User: The target is an outer membrane efflux protein from Syntrophus.

Target sequence: MVLAGTCMAAEPFYDAEKLRDQADQIELEAKEGFNKASSVPEVTQIMGNAQLKFSRILMSQNNRILQQQDKIMSQNNKILQQNDEILRLLHKDSK

Starting minibinder: MSEEEKERALKLLQIAIKYAVNYAKVQSKDPEKALEFSEKAFDIIEEAIRNNEDPDDVKRKVEELYKELS

Predicted structure:
Amino acid sequence: MVLAGTCMAAEPFYDAEKLRDQADQIELEAKEGFNKASSVPEVTQIMGNAQLKFSRILMSQNNRILQQQDKIMSQNNKILQQNDEILRLLHKDSK
Amino acid sequence: MSEEEKERALKLLQIAIKYAVNYAKVQSKDPEKALEFSEKAFDIIEEAIRNNEDPDDVKRKVEELYKELS
Repeated sequence: MVLAGTCMAAEPFYDAEKLRDQADQIELEAKEGFNKASSVPEVTQIMGNAQLKFSRILMSQNNRILQQQDKIMSQNNKILQQNDEILRLLHKDSK
Repeated sequence: MSEEEKERALKLLQIAIKYAVNYAKVQSKDPEKALEFSEKAFDIIEEAIRNNEDPDDVKRKVEELYKELS
């Protein structure tokens, strides 16, 4: 979908620039490790570490969106409760 | 390991990450699918290192995986 007529397409909301930047850092670190590696097992370990780092980034971004939605709902309920508690404490302190 | 082997490993890693980033951008509403693609793409490049596969052939395999899971 590259046509301008689809500019309102519902692409997934995602911090794509941040994801690409973090992936670039993983690639740079792996390149430095490959330069020092002397064996296939060492290269495979570097690949596995890169996979783990990338998986953690994916989980963090996707979970952050879901957690923000849940957190907003929870914060709204908590604010109502805290307002009631604050009023109660102000009454106690004013004796 | 020779310089050529190290360069091939880097190219293979770049292939897996490039497609995994793009897949995650398109399918970010389903984190399980984005993780599944990443895991399978990394399996492909790790096997390619063991089998000394040509990066162009590996890119084709990763592209087919992308289409299959899309």

Expert: Nothing here is measured; all structures and effects on binding are computed predictions.

User: Binder I45 rests against target M47. I need a binder at least as good as the starting one. Does the I45A mutant clear that bar?

Expert: Yes, it is predicted to surpass it and becomes the running best. A45 still touches M47, and along the same second helix, binder F42 and E46 now reach target M47 and T44 respectively, though binder L35 leaves target L58 and M59. The smaller side chain may let this stretch settle closer.

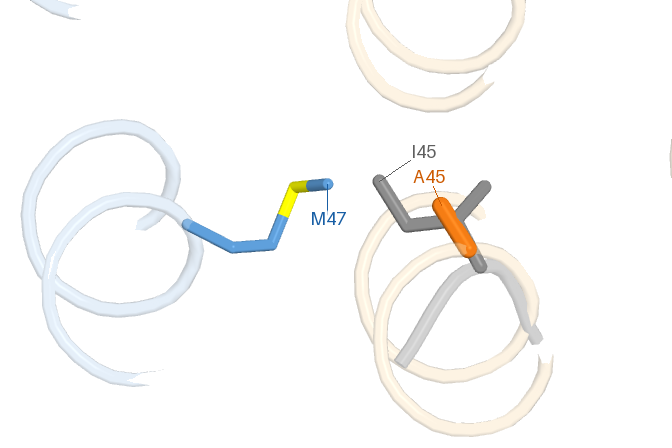
I45A beside target M47, with the old side chain gray, the new one orange and target residues blue. Dashes in these pictures mark polar contacts in a single prediction; the description keeps to bonds found in a majority of the models.

User: Binder A9 touches target F34, and binder L35 touches target S55. How does A9L/L35T affect recognition?

Expert: Predicted recognition looks essentially the same, so I45A stays the running best. L9 adds target V43 and T35 hydrogen-bonds to target N62, but binder M1 loses target S38, S39 and V40, perhaps cancelling the gains.

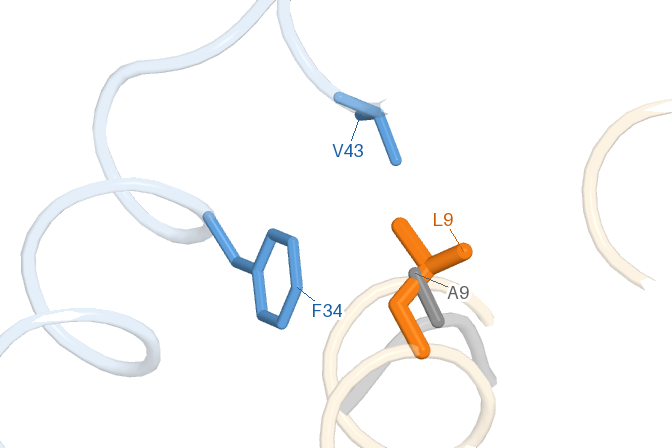
A9L with target F34 and V43.

User: Binder L10 lies against target K31 and F34, while binder R50 grazes target V40 and T44. With L10M/R50I, does the binder become less sticky?

Expert: No, it is modelled as equally sticky, and neither replacement is kept. M10 also reaches target E27 and I50 settles on T44, but binder Q14 loses its hydrogen bond to E27, possibly an even trade.

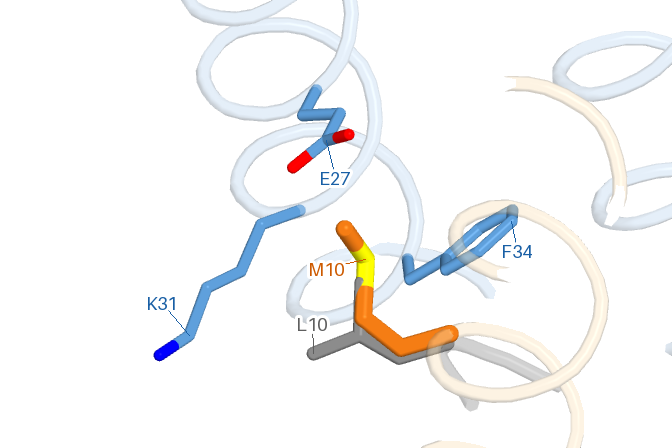
L10M with target E27, K31 and F34.

User: Binder A24 meets target Y14, and binder F42 sits among target M47, A50, Q51 and F54. Does A24W/F42N do anything to binding at all?

Expert: Yes, it greatly weakens predicted binding, and the mutant is dropped. No reliable bound arrangement emerges. Tryptophan may crowd Y14, and polar asparagine may suit the greasy patch poorly, but their effects cannot be separated.

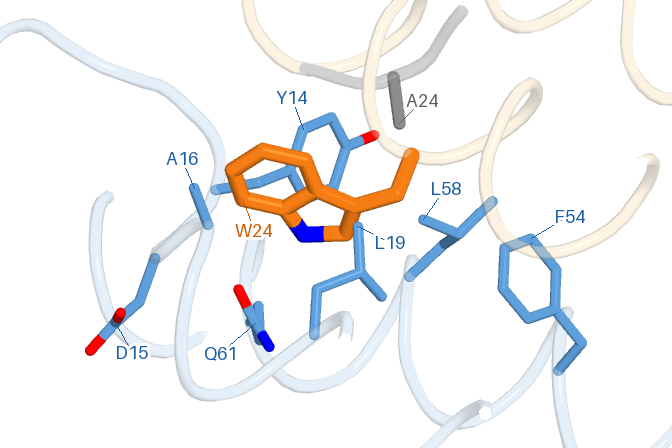
A24W laid onto the earlier design's pose, near target Y14, L19, F54 and L58.

User: Binder E46 touches target T44. What happens to binding when the binder carries E46I?

Expert: Binding is expected to stay level, so the running best stands. I46 covers target T44 and M47, but binder F42 lets go of M47, suggesting that packing is merely redistributed.

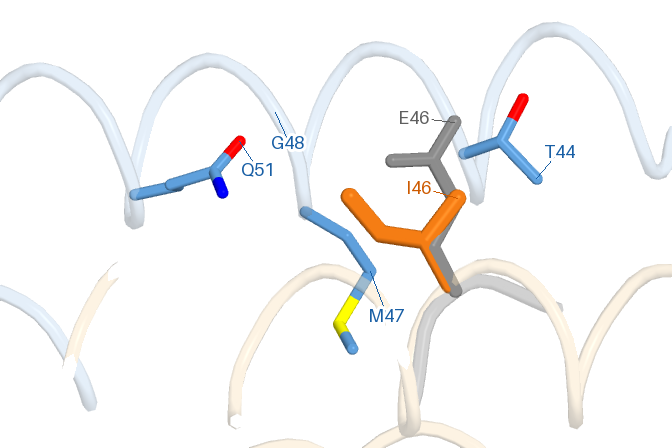
E46I with target T44, M47 and Q51.

User: Binder A24 and E46 contact target Y14 and T44 respectively. How's binding affected by A24L/E46K?

Expert: Negatively, in the prediction, so both are discarded. L24 keeps Y14, while K46 trades T44 for target M47 and a hydrogen bond to target Q51. Binder K25 loses target A16, which could reflect crowding by the neighbouring leucine, though either replacement may be responsible.

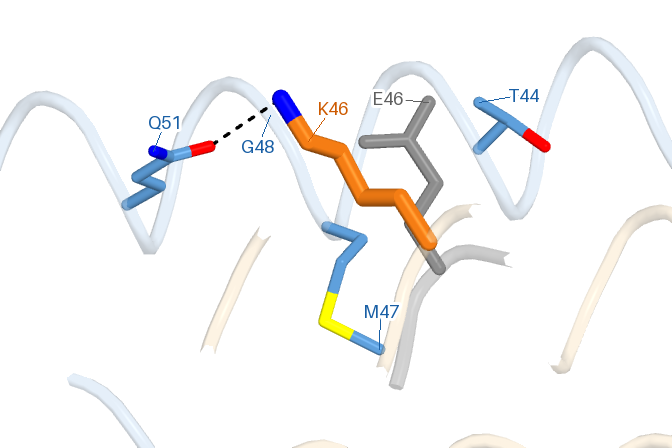
E46K with target T44, M47 and Q51.

User: Binder F42 nestles against target M47, A50, Q51 and F54. Is F42R at least as good as the running best?

Expert: No, it is predicted to fall far short and is rejected. R42 retains only Q51. A charged side chain is probably costly on this largely nonpolar surface, where it must shed water without a countercharge.

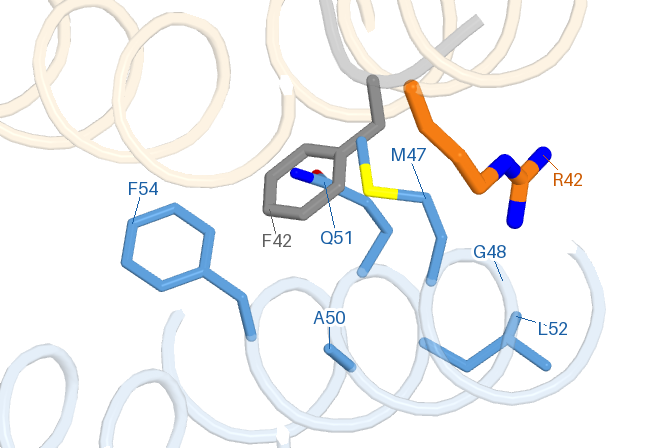
F42R with target M47, A50, Q51 and F54.

User: Given those same F42 contacts, and binder E46 on target T44, could you help me understand the effect of F42T/E46V on recognition?

Expert: Computed recognition is about unchanged, and the running best stays. T42 touches only target Q51, while V46 spans target T44 and M47. The aromatic ring is thus dispensable here: a small uncharged residue may be tolerable, or valine may compensate.

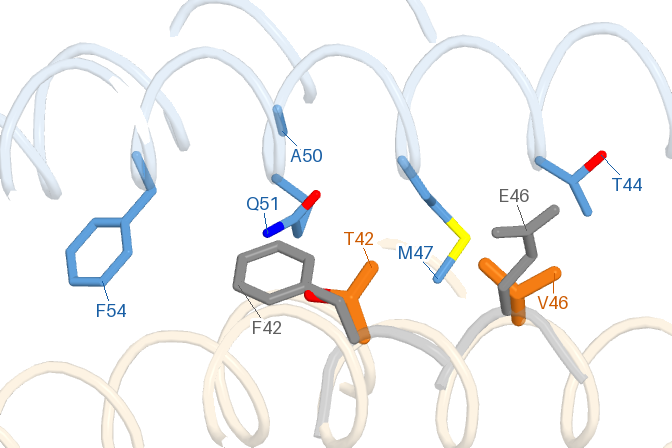
F42T/E46V with target T44, M47, A50, Q51 and F54.

User: Binder A9 sits on target F34, and binder L12 just brushes target M47. Does A9K/L12Y make the binder less sticky?

Expert: No, equally sticky by prediction, so neither is adopted. K9 reaches target F34 and V43, presumably through its hydrocarbon stem, while Y12 still only skims M47.

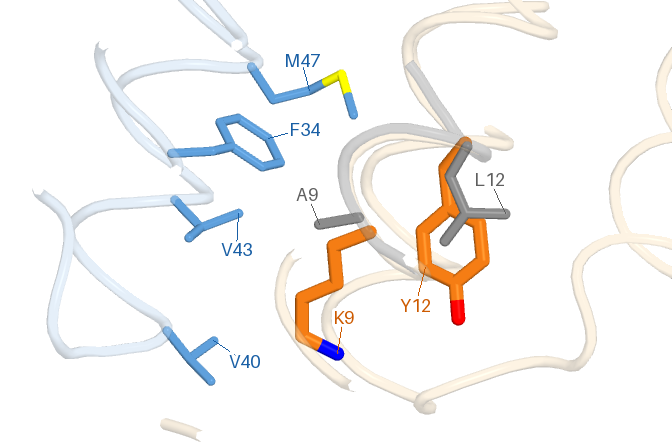
A9K/L12Y with target F34, V40, V43 and M47.

User: Binder K6 hydrogen-bonds to the backbone of target N35 and A37, and binder L35 touches target S55. Does K6E/L35I do anything to binding?

Expert: Yes, modelled binding weakens sharply, and the pair is dropped. The binder cannot be placed with confidence. Glutamate cannot donate hydrogen bonds to backbone carbonyls as lysine does, a plausible cause, although L35I may contribute.

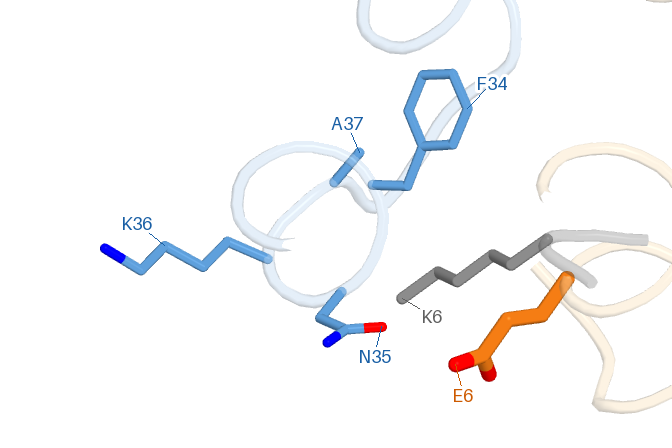
K6E laid onto the earlier design's pose, near target F34, N35, K36 and A37.

User: Binder A20, in the first helix, faces target F54. What happens to binding with A20L?

Expert: Predicted binding stays level, and A20 remains. L20 keeps F54 and binder I17 gains it, but binder V21 and S38 lose it. The extra bulk seems only to change which residues cover the ring.

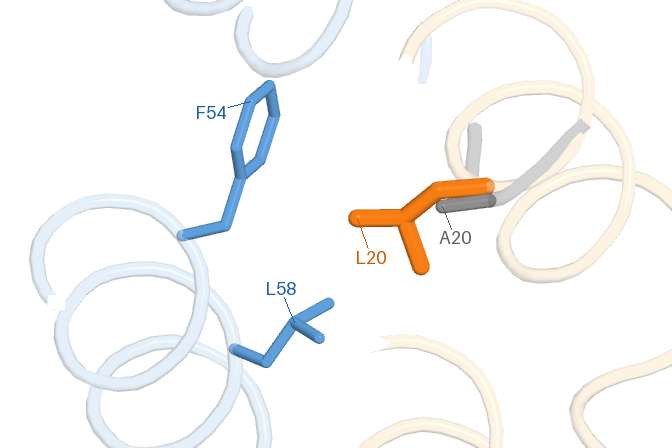
A20L with target F54 and L58.

User: And how's binding affected by A20I, at that same contact with target F54?

Expert: It isn't, really, according to the prediction, so the running best holds. I20 touches F54, which again gains binder I17 and loses binder S38. This position apparently accepts larger aliphatic residues without rewarding them.

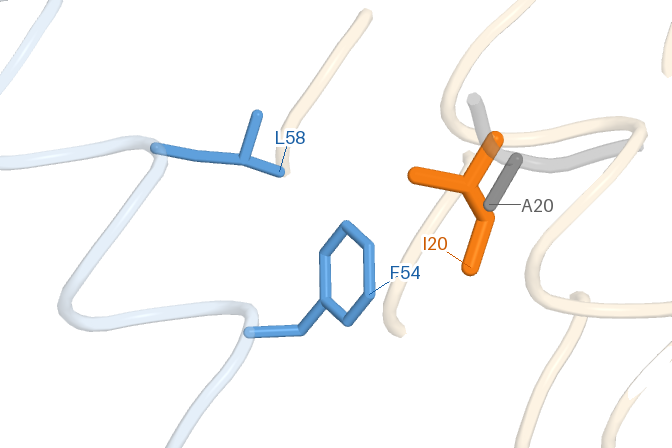
A20I with target F54 and L58.

User: Binder K6 bonds to the backbone of target N35 and A37, and binder S38 touches target F54. Does K6Q/S38I at least match the running best?

Expert: No, its predicted binding falls short, and it is set aside. Q6 bonds to the backbone of target F34 and N35, and I38 adds target L58. Binder M1 and Q14 lose hydrogen bonds, but neutral mutants lose those too, so the contacts leave the decline unexplained.

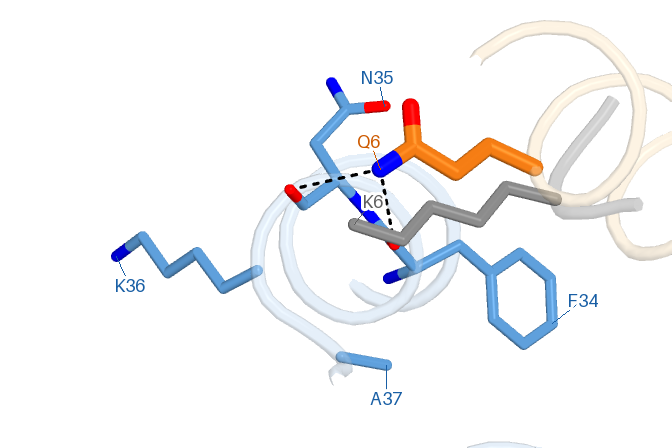
K6Q with target F34, N35, K36 and A37.

User: Binder K25 touches target A16, and binder D30, in the loop, grazes target F13. I wonder what K25L/D30S does to recognition.

Expert: Predicted recognition improves, making I45A/K25L/D30S the running best. L25 fits among target Y14, A16, L19 and R20, while S30 still hardly meets F13. Binder I17 shifts from target E27 to A23, I26 and F54. Leucine plausibly suits this partly nonpolar patch and removes a positive charge near R20, though neither replacement is tested alone.

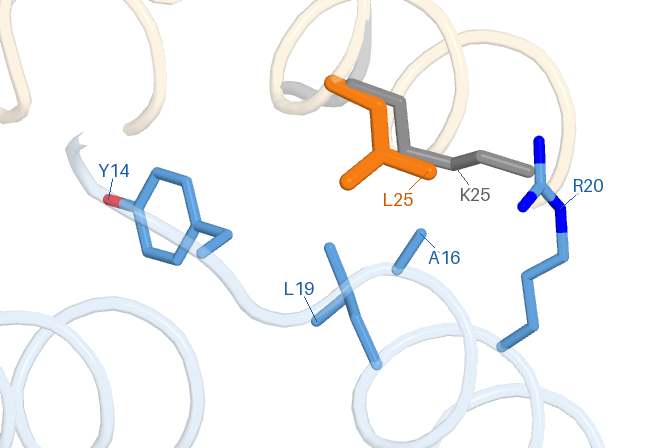
K25L with target Y14, A16, L19 and R20.

User: Binder Q14 hydrogen-bonds to target E27, and binder A45 rests on target M47. With Q14L/A45N, does the binder become less sticky?

Expert: Yes, far less sticky in the prediction, so neither is kept. There is no trustworthy complex to inspect. Leucine cannot make the E27 bond, but other mutants lose it harmlessly, so polar asparagine against M47 may be part of the cause.

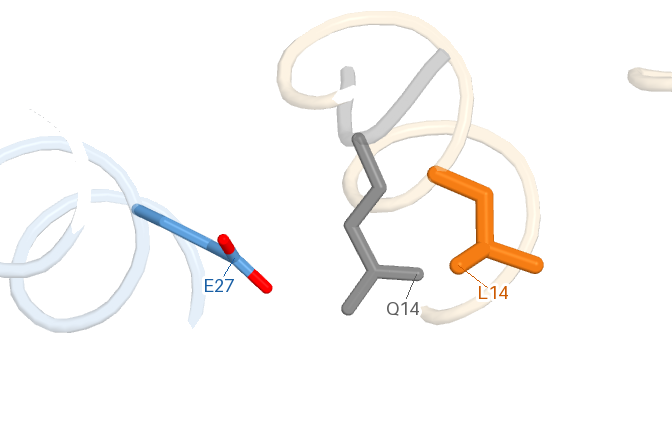
Q14L laid onto the earlier design's pose, beside target E27.

User: Binder A9 contacts target F34, and binder F42 now contacts target M47, A50 and Q51. Does A9R/F42L do anything to binding?

Expert: Yes, it is predicted to weaken it severely and is discarded. The binder's placement is uncertain, and so is the cause: both positions tolerate other replacements, so arginine's bulk, leucine's shape or their combination could be responsible.

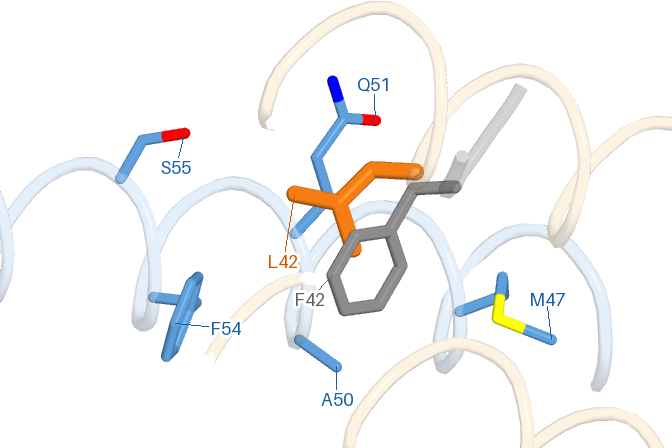
F42L laid onto the earlier design's pose, near target M47, A50, Q51 and F54.

User: Binder E39 only skims target Q51 and S55. What happens when the binder carries E39T?

Expert: Binding is expected to stay level, and E39 is retained. T39 merely brushes Q51, probably too peripheral a contact to matter, although binder A34 picks up target L58.

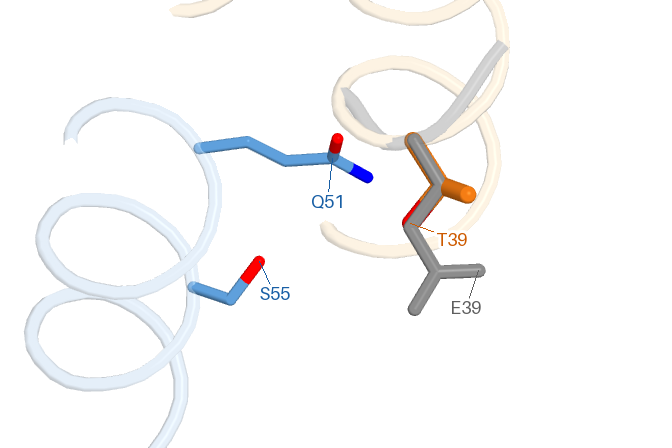
E39T with target Q51 and S55.

User: Binder I49 lies against target V43, T44 and M47. How's binding affected by I49L?

Expert: Hardly at all, as modelled, so I49 stays. L49 keeps V43 and T44 but loses M47, which binder E46 takes up. The two similarly greasy isomers seem interchangeable here.

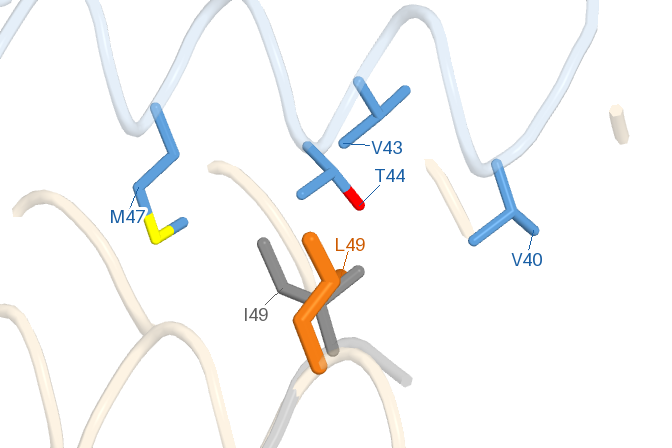
I49L with target V40, V43, T44 and M47.

User: Binder E46 still touches target T44. Does E46I, now alongside K25L/D30S, clear the bar set by the running best?

Expert: Yes, it is predicted to match it, without displacing it. I46 again adds target M47, while binder M1 and K6 lose hydrogen bonds to target S38 and A37 respectively, perhaps offsetting the added packing.

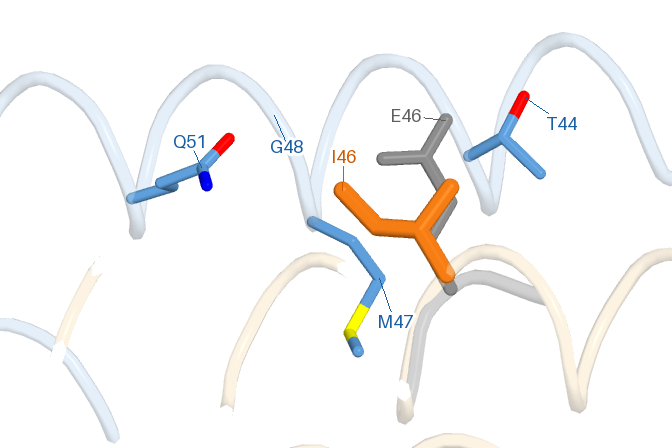
E46I with target T44, M47, G48 and Q51.

User: Which design is best overall?

Expert: K25L/D30S/I45A, which is predicted to bind far better than the start, with a confidently modelled interface.

Final sequence: MSEEEKERALKLLQIAIKYAVNYALVQSKSPEKALEFSEKAFDIAEEAIRNNEDPDDVKRKVEELYKELS

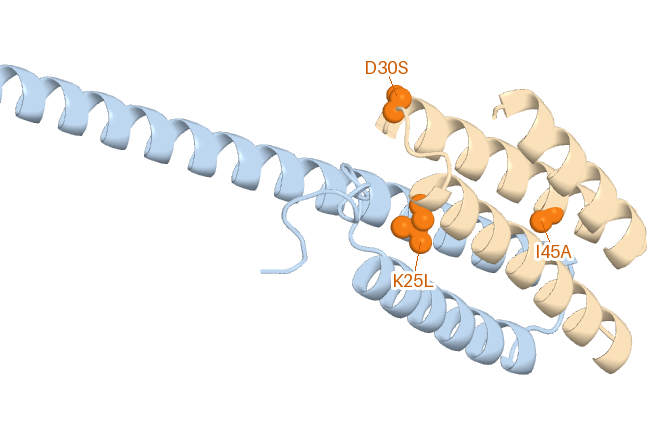
The final complex, with the target pale blue, the binder pale orange and the K25L, D30S and I45A side chains as orange spheres.

User: What does this target want from a binder?

Expert: The predictions favor a long nonpolar face spread over both binder helices. Binder A9, L10 and L13 cover target F34; binder I17, A20 and V21 cover target F54; and binder F42, A45 and I49 surround target M47, with alanine preferred to isoleucine at 45. Leucine at binder 25, introduced together with S30, extends that face across target Y14, A16, L19 and R20. Polar contacts flank it: binder K6 donates hydrogen bonds to the target backbone, and binder Q14 and K18 pair with target E27.

Extra hydrophobic character at binder 9, 20 or 46 brings no evident predicted gain. The clearest thing to avoid is arginine at binder 42. With less certainty, because the evidence comes from paired replacements, the predictions also favor keeping lysine at 6, phenylalanine over asparagine or leucine at 42, and small nonpolar side chains at 24 and 45.